# Edits at a nanobody interface with a sushi domain-containing protein

The target is a sushi domain-containing protein, and the binder is a nanobody, with each chain numbered sequentially.

Target sequence: MFNKSNNILFLDPKEKCGPPPAIDNGDMTTFPTSEYAPGSSVEYQCQSLYVLEGNKVITCRYGQWSEPPKCLDVCIVSEETMKKHNIQLGWSSKKKRYFQTRETVQFQCNSGYRRQTSQQTFRATCWDGKLTYPVCK
Starting nanobody, the first parent sequence: QVQLQESGGGLVQAGGSLRLSCKASGINRRRFVVTWYRQAPGKERELVALIVGSKKAFTVDSVKGRFTISRDNVQNTVYLEMNNLKPEDTAVYYCNADNGALGLDYWGQGTQVTVSS

In silico complex, binder last:
């Protein structure tokens, strides 16, 4: 006993949206309201040093918001890992311990240690809070 | 027009505690990366702790477990809670705010912390 049901989804172009979605490490530039008319737009911005990926403006259509952006994470250099790997920050990186996505972090071996991983690993690139550390022994 | 004002320094005996404040004014709706540095006489300025955004904190090994950095977004203030202070913590403490723009950051005037033995 069964009939194929007639589930027709009807998108209402006049349907309002609720509050826009929250994003990690970023905020809307305006305070959210409870309802938004179709065609409404809101803008996001990331907190300092987080890198925006995607569209900073989203639009309400058919009761749904378009995809919000991401705020790509900051890398903070792990002193524990540097100790374990017998490395330190190189000259160009010694000033600070935090890096944006796409920034290069330069390492060097501690005195008395030699590179175990390839030379290119000593110029590491931060991506979304992740950093691959070279090794010296 | 961003201005940073440190406060909360002073003279304290070894083992004591202080809470430093870094209050920002001049309105900027983006949260800055705030870093605490310190500089003892005759030494280079060194990083102590930093906070990125609302919750991502870091402290250097020499103060780990003793110092805690936090942020009050409502009052636009960053705190450095310093516990179990030692004479080697004696320095002028500075806050620095970095908004991610190329080369543009802001410094406070500093607050003296003196830890007597």
């Amino acid at each position: 006993m069964f009939n194929k049901s007639n589930n027709i989804l009807f998108l209402d172009p006049k349907e309002k949206c609720g509050p826009p979605p929250a994003i990690d490490n970023g905020d809307m530039t305006t305070f959210p309201t409870s309802e938004y008319a179709p065609g409404s737009s809101v803008e996001y911005q990331c907190q300092s040093l987080y890198v925006l990926e995607g569209n900073k403006v989203i639009t309400c259509r058919y009761g749904q918001w378009s995809e919000p952006p991401k705020c790509l994470d900051v890398c903070i250099v792990s002193e524990e890992t540097m100790k374990k790997h017998n490395i330190q920050l190189g000259w160009s990186s010694k000033k600070k311990r935090y890096f944006q996505t796409r920034e290069t972090v330069q390492f060097q071996c501690n005195s008395g240690y030699r590179r175990q991983t390839s030379q290119q690993t000593f110029r590491a690139t931060c991506w979304d809070g992740k950093l691959t550390y070279p090794v010296c022994k | 027009q961003v201005q940073l004002q440190e406060s909360g320094g002073g003279l304290v005996q070894a083992g004591g505690s202080l809470r430093l404040s870094c209050k920002a004014s001049g309105i900027n709706r983006r949260r800055f990366v705030v870093t605490w540095y310190r500089q003892a006489p005759g030494k280079e300025r060194e990083l102590v702790a930093l906070i990125v955004g609302s919750k991502k904190a870091f402290t250097v090994d020499s103060v780990k477990g003793r110092f805690t950095i936090s942020r009050d977004n409502v009052q636009n203030t960053v705190y450095l809670e310093m516990n179990n202070l030692k004479p080697e913590d004696t320095a002028v403490y500075y806050c620095n705010a970095d908004n991610g723009a190329l080369g543009l950051d802001y410094w406070g005037q500093g607050t003296q912390v003196t830890v007597s033995s």

Nothing here was measured in a binding assay: the structures and the effects on binding are all the output of a structure prediction model.

1. Real talk: are L50→M and F58→L in CDR2, made together with D98→V in CDR3, bad news for predicted binding? Yes, predicted binding suffers badly, and the parent sequence stays. In the parent, L50 rests against the target's I76 and Y98, F58 covers the target's I76, E79 and R97, and D98 hydrogen-bonds to the target's Y98. The model finds no reliable way to dock the variant, so its new contacts can't be read. Valine cannot form the side-chain hydrogen bond that D98 made, which may contribute, but the three edits are not separated.

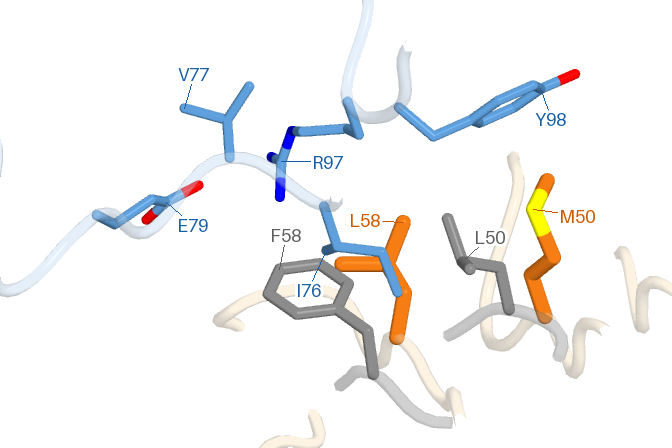
Close-up of F58→L and L50→M, with the old side chains gray, the new ones orange and the target's residues, including I76, E79, R97 and Y98, blue. These views use one predicted model apiece and draw its polar contacts as dashes; only those that persist from model to model count as bonds in the text.

2. How does the design with R31→Y in CDR1, F58→Y in CDR2, and G100→P and A101→R in CDR3 stack up against the parent sequence on predicted binding? Ahead of it: binding is predicted to improve, and all four edits carry forward. R31 offered only a backbone hydrogen bond to the target's S48; Y31 hydrogen-bonds to the target's Q45 and lies against its Q47. Y58 keeps its contact with the target's I76 and adds a hydrogen bond to E79, while P100 now sits on L49. R101 makes no steady contact. Tyrosine's mix of ring and hydroxyl probably suits this partly polar surface, though the credit is shared.

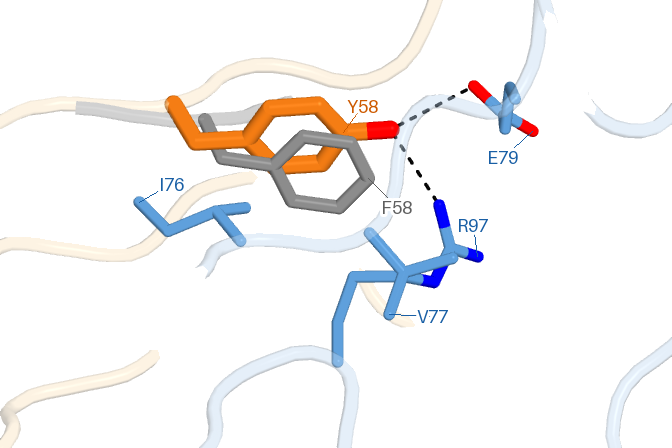
Close-up of F58→Y beside the target's I76, E79 and R97.

3. Are Y31→H, S54→T, Y58→F and D98→N tolerated together without predicted loss of affinity? No, a large loss is predicted, and the parent sequence is kept. H31 gives up the contacts with the target's Q45 and Q47 for a backbone hydrogen bond to S48. T54 loses both of S54's hydrogen bonds to Q47, and F58 still touches I76 but no longer bonds to E79. N98 keeps its bond to the target's Y98, so that contact doesn't explain the drop. Fewer polar contacts overall is the likelier reason.

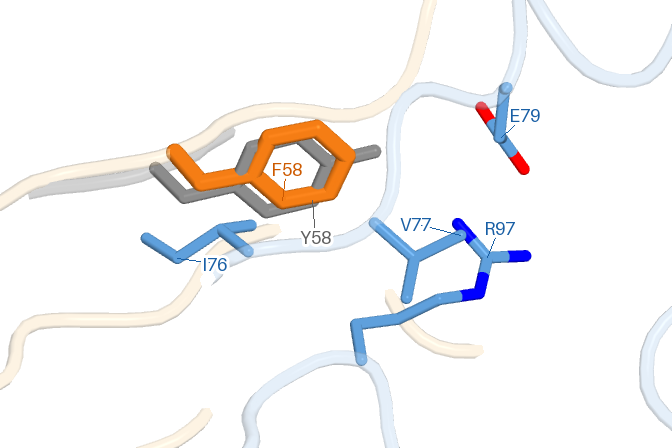
Close-up of Y58→F beside the target's I76, E79 and R97.

4. Characterise the predicted binding outcome of R30→Y in CDR1 with G53→I and S54→Q in CDR2. Impaired, by a wide margin in the prediction, so the parent sequence stands. R30 had paired its charge with the target's D27 and shared backbone hydrogen bonds with S48. G53 lay lightly against Q47, S48 and Y50, and S54 bonded to Q47 through both backbone and side chain. The variant has no trustworthy docked model. Tyrosine cannot replace arginine's positive charge, and isoleucine adds bulk where glycine had none; either could hurt.

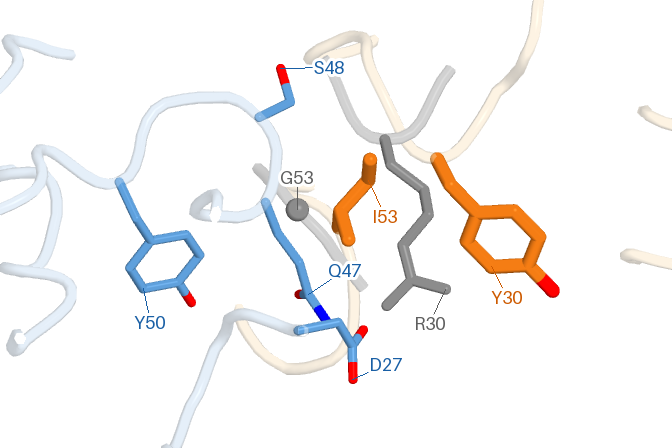
Close-up of R30→Y and G53→I near the target's D27, Q47, S48 and Y50.

5. Is the design with Y31→V and F32→L in CDR1 and S54→G in CDR2 predicted to gain or lose affinity for the target compared with the parent sequence? It loses affinity, heavily by the prediction, and nothing carries forward. Y31 had bonded to the target's Q45 and lain on Q47, F32 had offered a backbone hydrogen bond to S48, and S54 had held Q47. The model reaches no dependable placement for the variant. Valine and glycine lack the side-chain hydroxyls of the residues they replace, a plausible part of the loss.

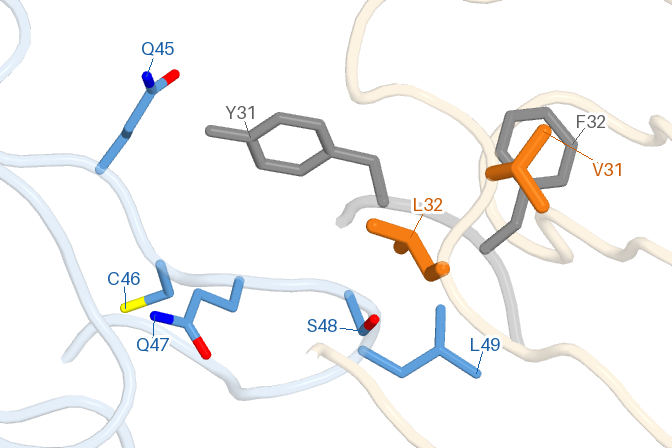
Close-up of Y31→V and F32→L, the variant laid onto the earlier design's pose, with the target's Q45, C46, Q47, S48 and L49.

6. Is a design with R30→V in CDR1 and G53→S, K56→V and Y58→F in CDR2 predicted to bind the target more weakly than the parent sequence, or more strongly? Much more weakly, by the prediction, and the parent sequence remains. Before the edits, R30 and K56 formed salt bridges with the target's D27 and D73, and Y58 bonded to E79. The docking is too uncertain to show what replaces them. Two valines remove two positive charges that faced acidic target residues, which probably matters, although G53→S and Y58→F may share the blame.

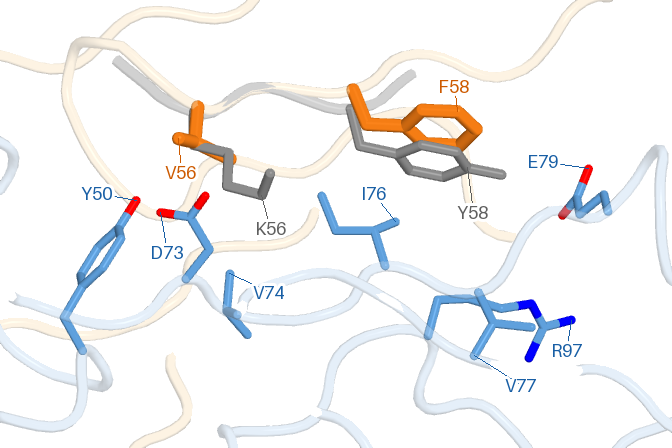
Close-up of Y58→F and K56→V, with target residues including D73, V74, I76, E79 and R97.

7. Real talk: is V52→I with A57→T in CDR2 and N99→V in CDR3 bad news for predicted binding? No, good news: predicted binding rises, and the three edits join the parent sequence. V52 touched the target's Y50 and V74; I52 reaches L49, V74, I76 and Y98. T57 merely grazes I76, and V99 has no steady contact. Y58 loses its bond to E79 and D61 its salt bridge with K83, so the gain is not uniform. Isoleucine's extra carbon probably fills this greasy patch better.

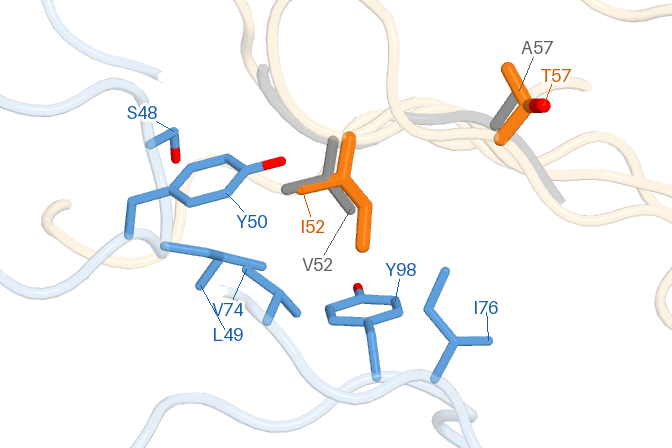
Close-up of V52→I and A57→T, with target residues including L49, Y50, V74, I76 and Y98.

8. How does the design with F32→D in CDR1 and I52→H and Y58→W in CDR2 compare with the parent sequence on predicted binding? Far behind it, so the edits are dropped. I52 had been lying against the target's L49, V74, I76 and Y98, and Y58 against I76 with a hydrogen bond to R97; F32 only brushed S48. No believable complex emerges for the variant. Histidine is more polar than isoleucine and probably a poorer match for the hydrophobic patch, but the other edits could also contribute.

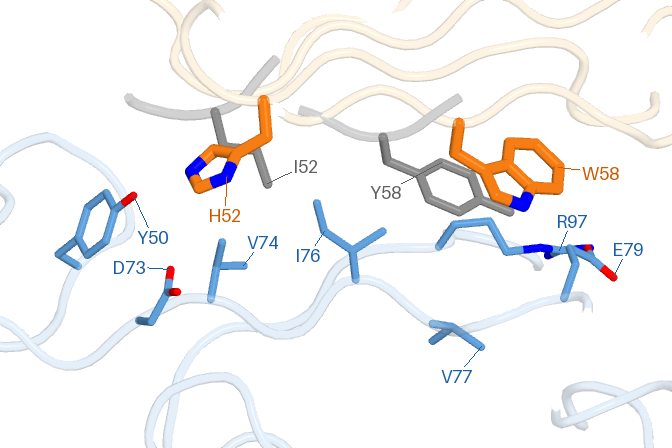
Close-up of I52→H and Y58→W, with target residues including Y50, D73, V74, I76 and R97.

9. Are G53→S and Y58→V in CDR2, with P100→L in CDR3, tolerated without predicted loss of affinity? No, affinity is predicted to drop sharply, and the parent sequence is unchanged. G53 had skimmed the target's Q47 and Y50, Y58 had covered I76 and bonded to R97, and P100 had rested on L49. The variant's pose is unresolved. Valine is smaller than tyrosine and cannot make its hydrogen bond, a likely cost at position 58.

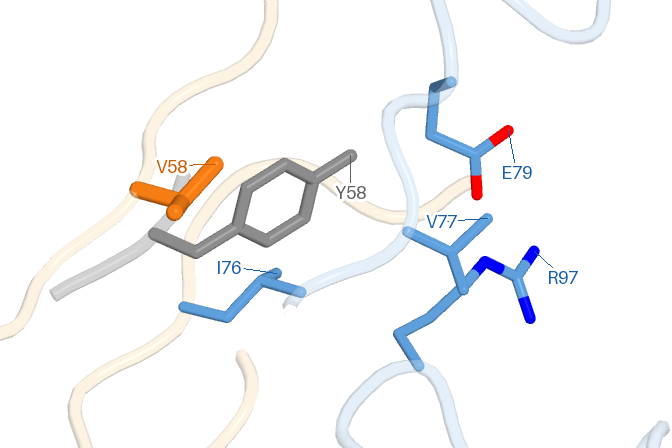
Close-up of Y58→V beside the target's I76, E79 and R97.

10. Characterise the predicted binding outcome of I52→W and K56→R in CDR2 with D98→Y in CDR3. Strongly impaired, the model predicts, and the parent sequence is retained. I52 filled a patch made by the target's L49, V74, I76 and Y98; K56 paired with D73 and bonded to the backbone of V74; D98 paired with K96 and bonded to Y98. The variant's docking is not reliable enough to read. Arginine keeps lysine's charge, so suspicion falls more on tryptophan's bulk and the lost acid at position 98.

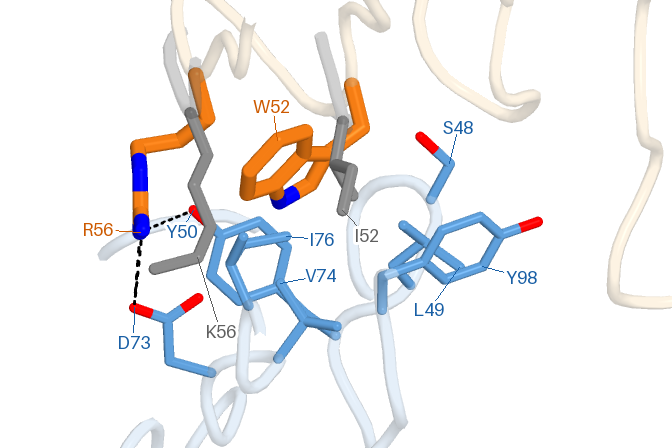
Close-up of I52→W and K56→R, with target residues including L49, D73, V74, I76 and Y98.

11. Is the design with R30→L and F32→Y in CDR1 and V99→N and L102→R in CDR3 predicted to gain or lose affinity compared with the parent sequence? It loses affinity, by a plain margin in the prediction, and the edits are not kept. L30 only grazes the target's Q47 and S48, Y32 loses even F32's light touch on S48, and neither N99 nor R102 makes steady contact. Y31, itself unedited, no longer rests on Q47. That lost contact may contribute, but the contacts don't show which edit is responsible.

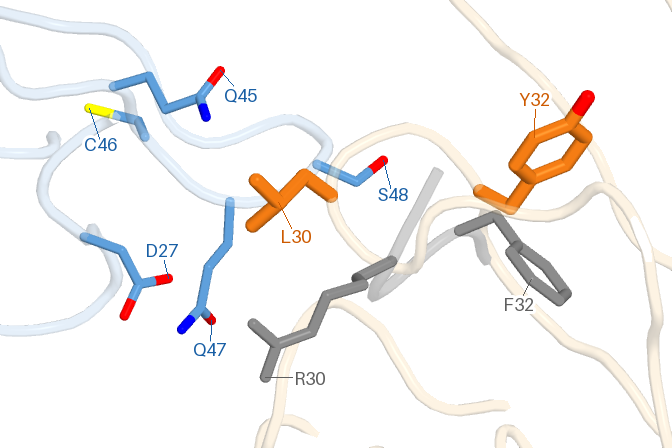
Close-up of R30→L and F32→Y near the target's D27, Q45, C46, Q47 and S48.

12. Is a design with G53→I, T57→L and Y58→Q in CDR2 and D98→Q in CDR3 predicted to bind the target more weakly than the parent sequence, or more strongly? Far more weakly, by the prediction, so the parent sequence holds. Y58 had combined contact with the target's I76 and a hydrogen bond to R97, while D98 had paired with K96 and bonded to Y98. The model gives no secure pose. Glutamine lacks both tyrosine's ring and aspartate's charge, so each swap to it plausibly costs something.

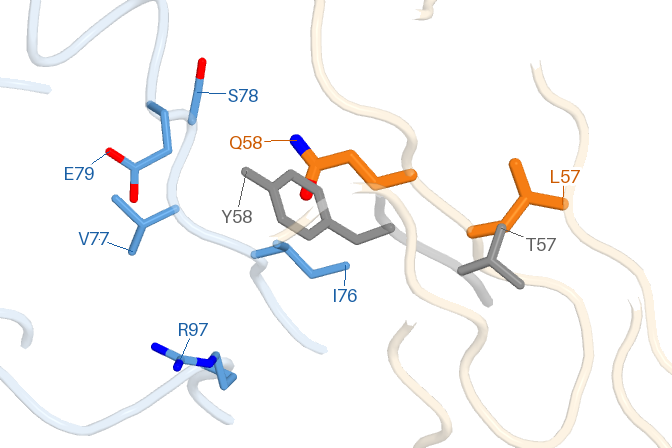
Close-up of Y58→Q and T57→L, with target residues including I76, S78, E79 and R97.

13. Real talk: are R29→L and R30→L in CDR1, with V99→N in CDR3, bad news for predicted binding? No, binding is predicted to improve, and all three edits carry forward. R30 had no steady contact in this parent; L30 lies on the target's Q47 and shares backbone hydrogen bonds with S48. Neighboring Y31 now bonds to D27 and touches Q45 and C46. L29 touches nothing steadily, and N99 only skims L49. Removing two positive charges may let the loop settle closer, though the contacts cannot prove it.

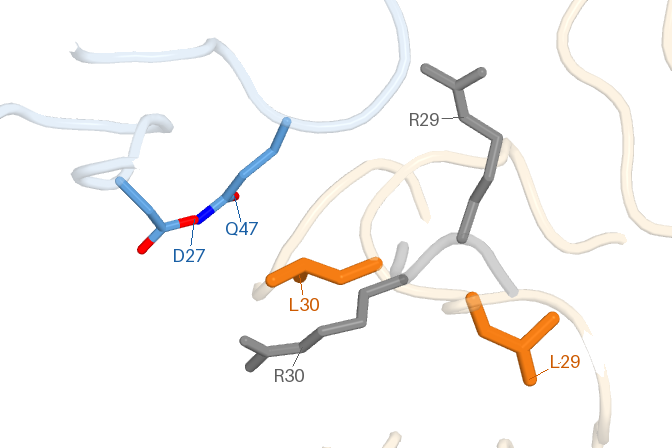
Close-up of R30→L and R29→L near the target's D27 and Q47.

14. How does the design with Y31→N in CDR1 and L50→M and I52→W in CDR2 stack up against the parent sequence? Far behind it in predicted binding, and the parent sequence stays. N31 drops the contacts with the target's D27, Q45, C46 and Q47, offering only a backbone hydrogen bond to S48. M50 gains I76, and W52 gains L49 and a bond to D73 while losing Y50. The whole pose shifts, and L30 loses its hold on Q47 and S48. Tryptophan's size may force that shift, and the new contacts do not make up for it.

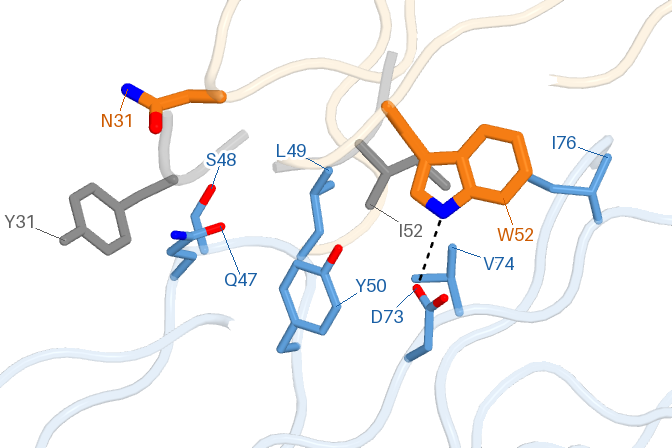
Close-up of I52→W and Y31→N, with target residues including Q47, S48, L49, D73, V74 and I76.

15. Are L30→R and Y31→H in CDR1, with G53→T in CDR2, tolerated without predicted loss of affinity? No, a large loss is predicted, and none is adopted. R30 makes no steady contact, whereas L30 held the target's Q47 and S48. H31 has just a backbone bond to S48, and T53 trades G53's backbone bond to S48 for contact with Y50. Y58 gains a bond to E79, yet backbone bonds from F32 and S54 disappear. Losing tyrosine's broader contacts at position 31 is a probable factor.

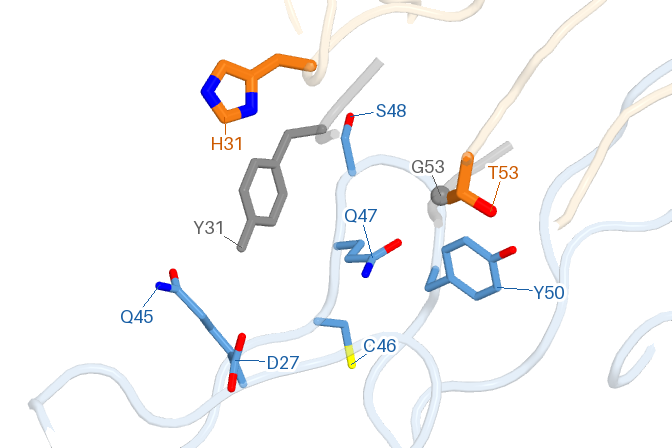
Close-up of Y31→H and G53→T, with target residues including D27, Q45, Q47, S48 and Y50.

16. Characterise the predicted binding outcome of F32→S in CDR1 with I52→L and G53→D in CDR2. Greatly impaired, according to the model, so the parent sequence is kept. D53 actually gains hydrogen bonds to the target's S48 and touches L49. But L52 loses Y50, S32 loses F32's backbone bond to S48, and L30 lets go of Q47 and S48. Leucine is as greasy as isoleucine but shaped differently, which may explain its poorer fit; the combined loss remains unassigned.

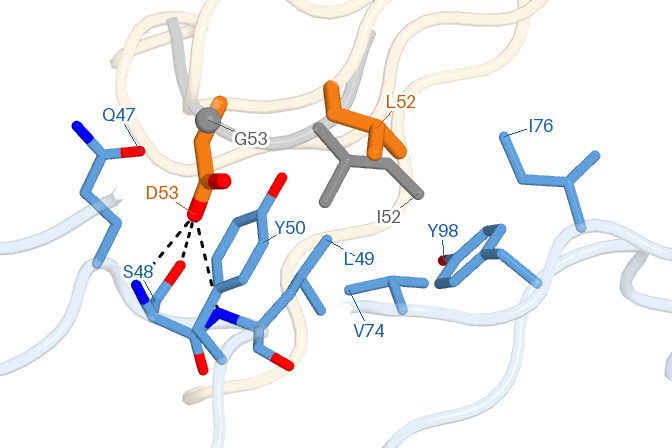
Close-up of I52→L and G53→D, with target residues including S48, L49, Y50, V74 and I76.

17. Is the design with L30→Y and F32→Y in CDR1 and R101→N in CDR3 predicted to gain or lose affinity compared with the parent sequence? It loses affinity, plainly though not drastically in the prediction, and the parent sequence stands. R101 had bonded through its side chain to the backbone of the target's S48, L49 and Y50 and to Q100; N101 only grazes L49 and Q100. Y30 takes over the bond to D27, while Y31 loses D27, Q45 and C46. Asparagine's shorter, uncharged side chain probably cannot replace arginine's reach.

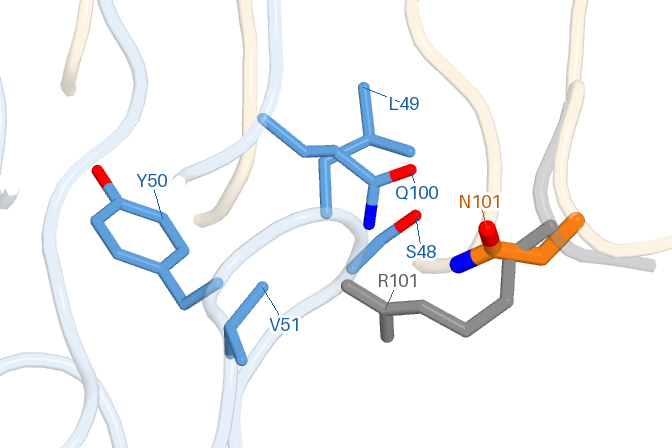
Close-up of R101→N near the target's S48, L49, Y50, V51 and Q100.

The best design overall is the parent sequence formed by the edits in paragraphs 2, 7 and 13, predicted to bind far better than the start.

Final sequence: QVQLQESGGGLVQAGGSLRLSCKASGINLLYFVVTWYRQAPGKERELVALIIGSKKTYTVDSVKGRFTISRDNVQNTVYLEMNNLKPEDTAVYYCNADNPRLGLDYWGQGTQVTVSS

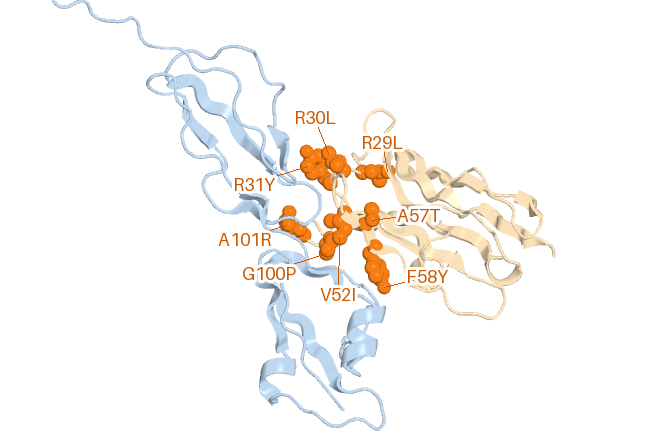
The whole final complex, with the target pale blue, the binder pale orange and the side chains that differ from the start shown as orange spheres.

What does this target want from a binder? The predictions favor a hydrophobic center: L50 and I52 against the target's V74, I76 and Y98, with isoleucine at 52 the best choice tried and histidine, tryptophan and leucine all appearing in losing designs. Around it, they favor tyrosine at 31 and 58, where ring and hydroxyl can both work, and lysine at 56, facing the target's D73. D98, bonding to the target's Y98, is best left alone. P100 on L49 and R101 along the target's S48–Y50 backbone complete the CDR3 contacts.

In CDR1, L30 is favored alongside L29, though leucine at 30 also appeared in a losing set. F32, G53 and S54 are best kept: every design changing them lost in the predictions, always with other edits present. The predictions also advise against bulk at G53, loss of charge at K56, and trading away Y31 or Y58. Because edits came in groups, these are leanings, not proofs.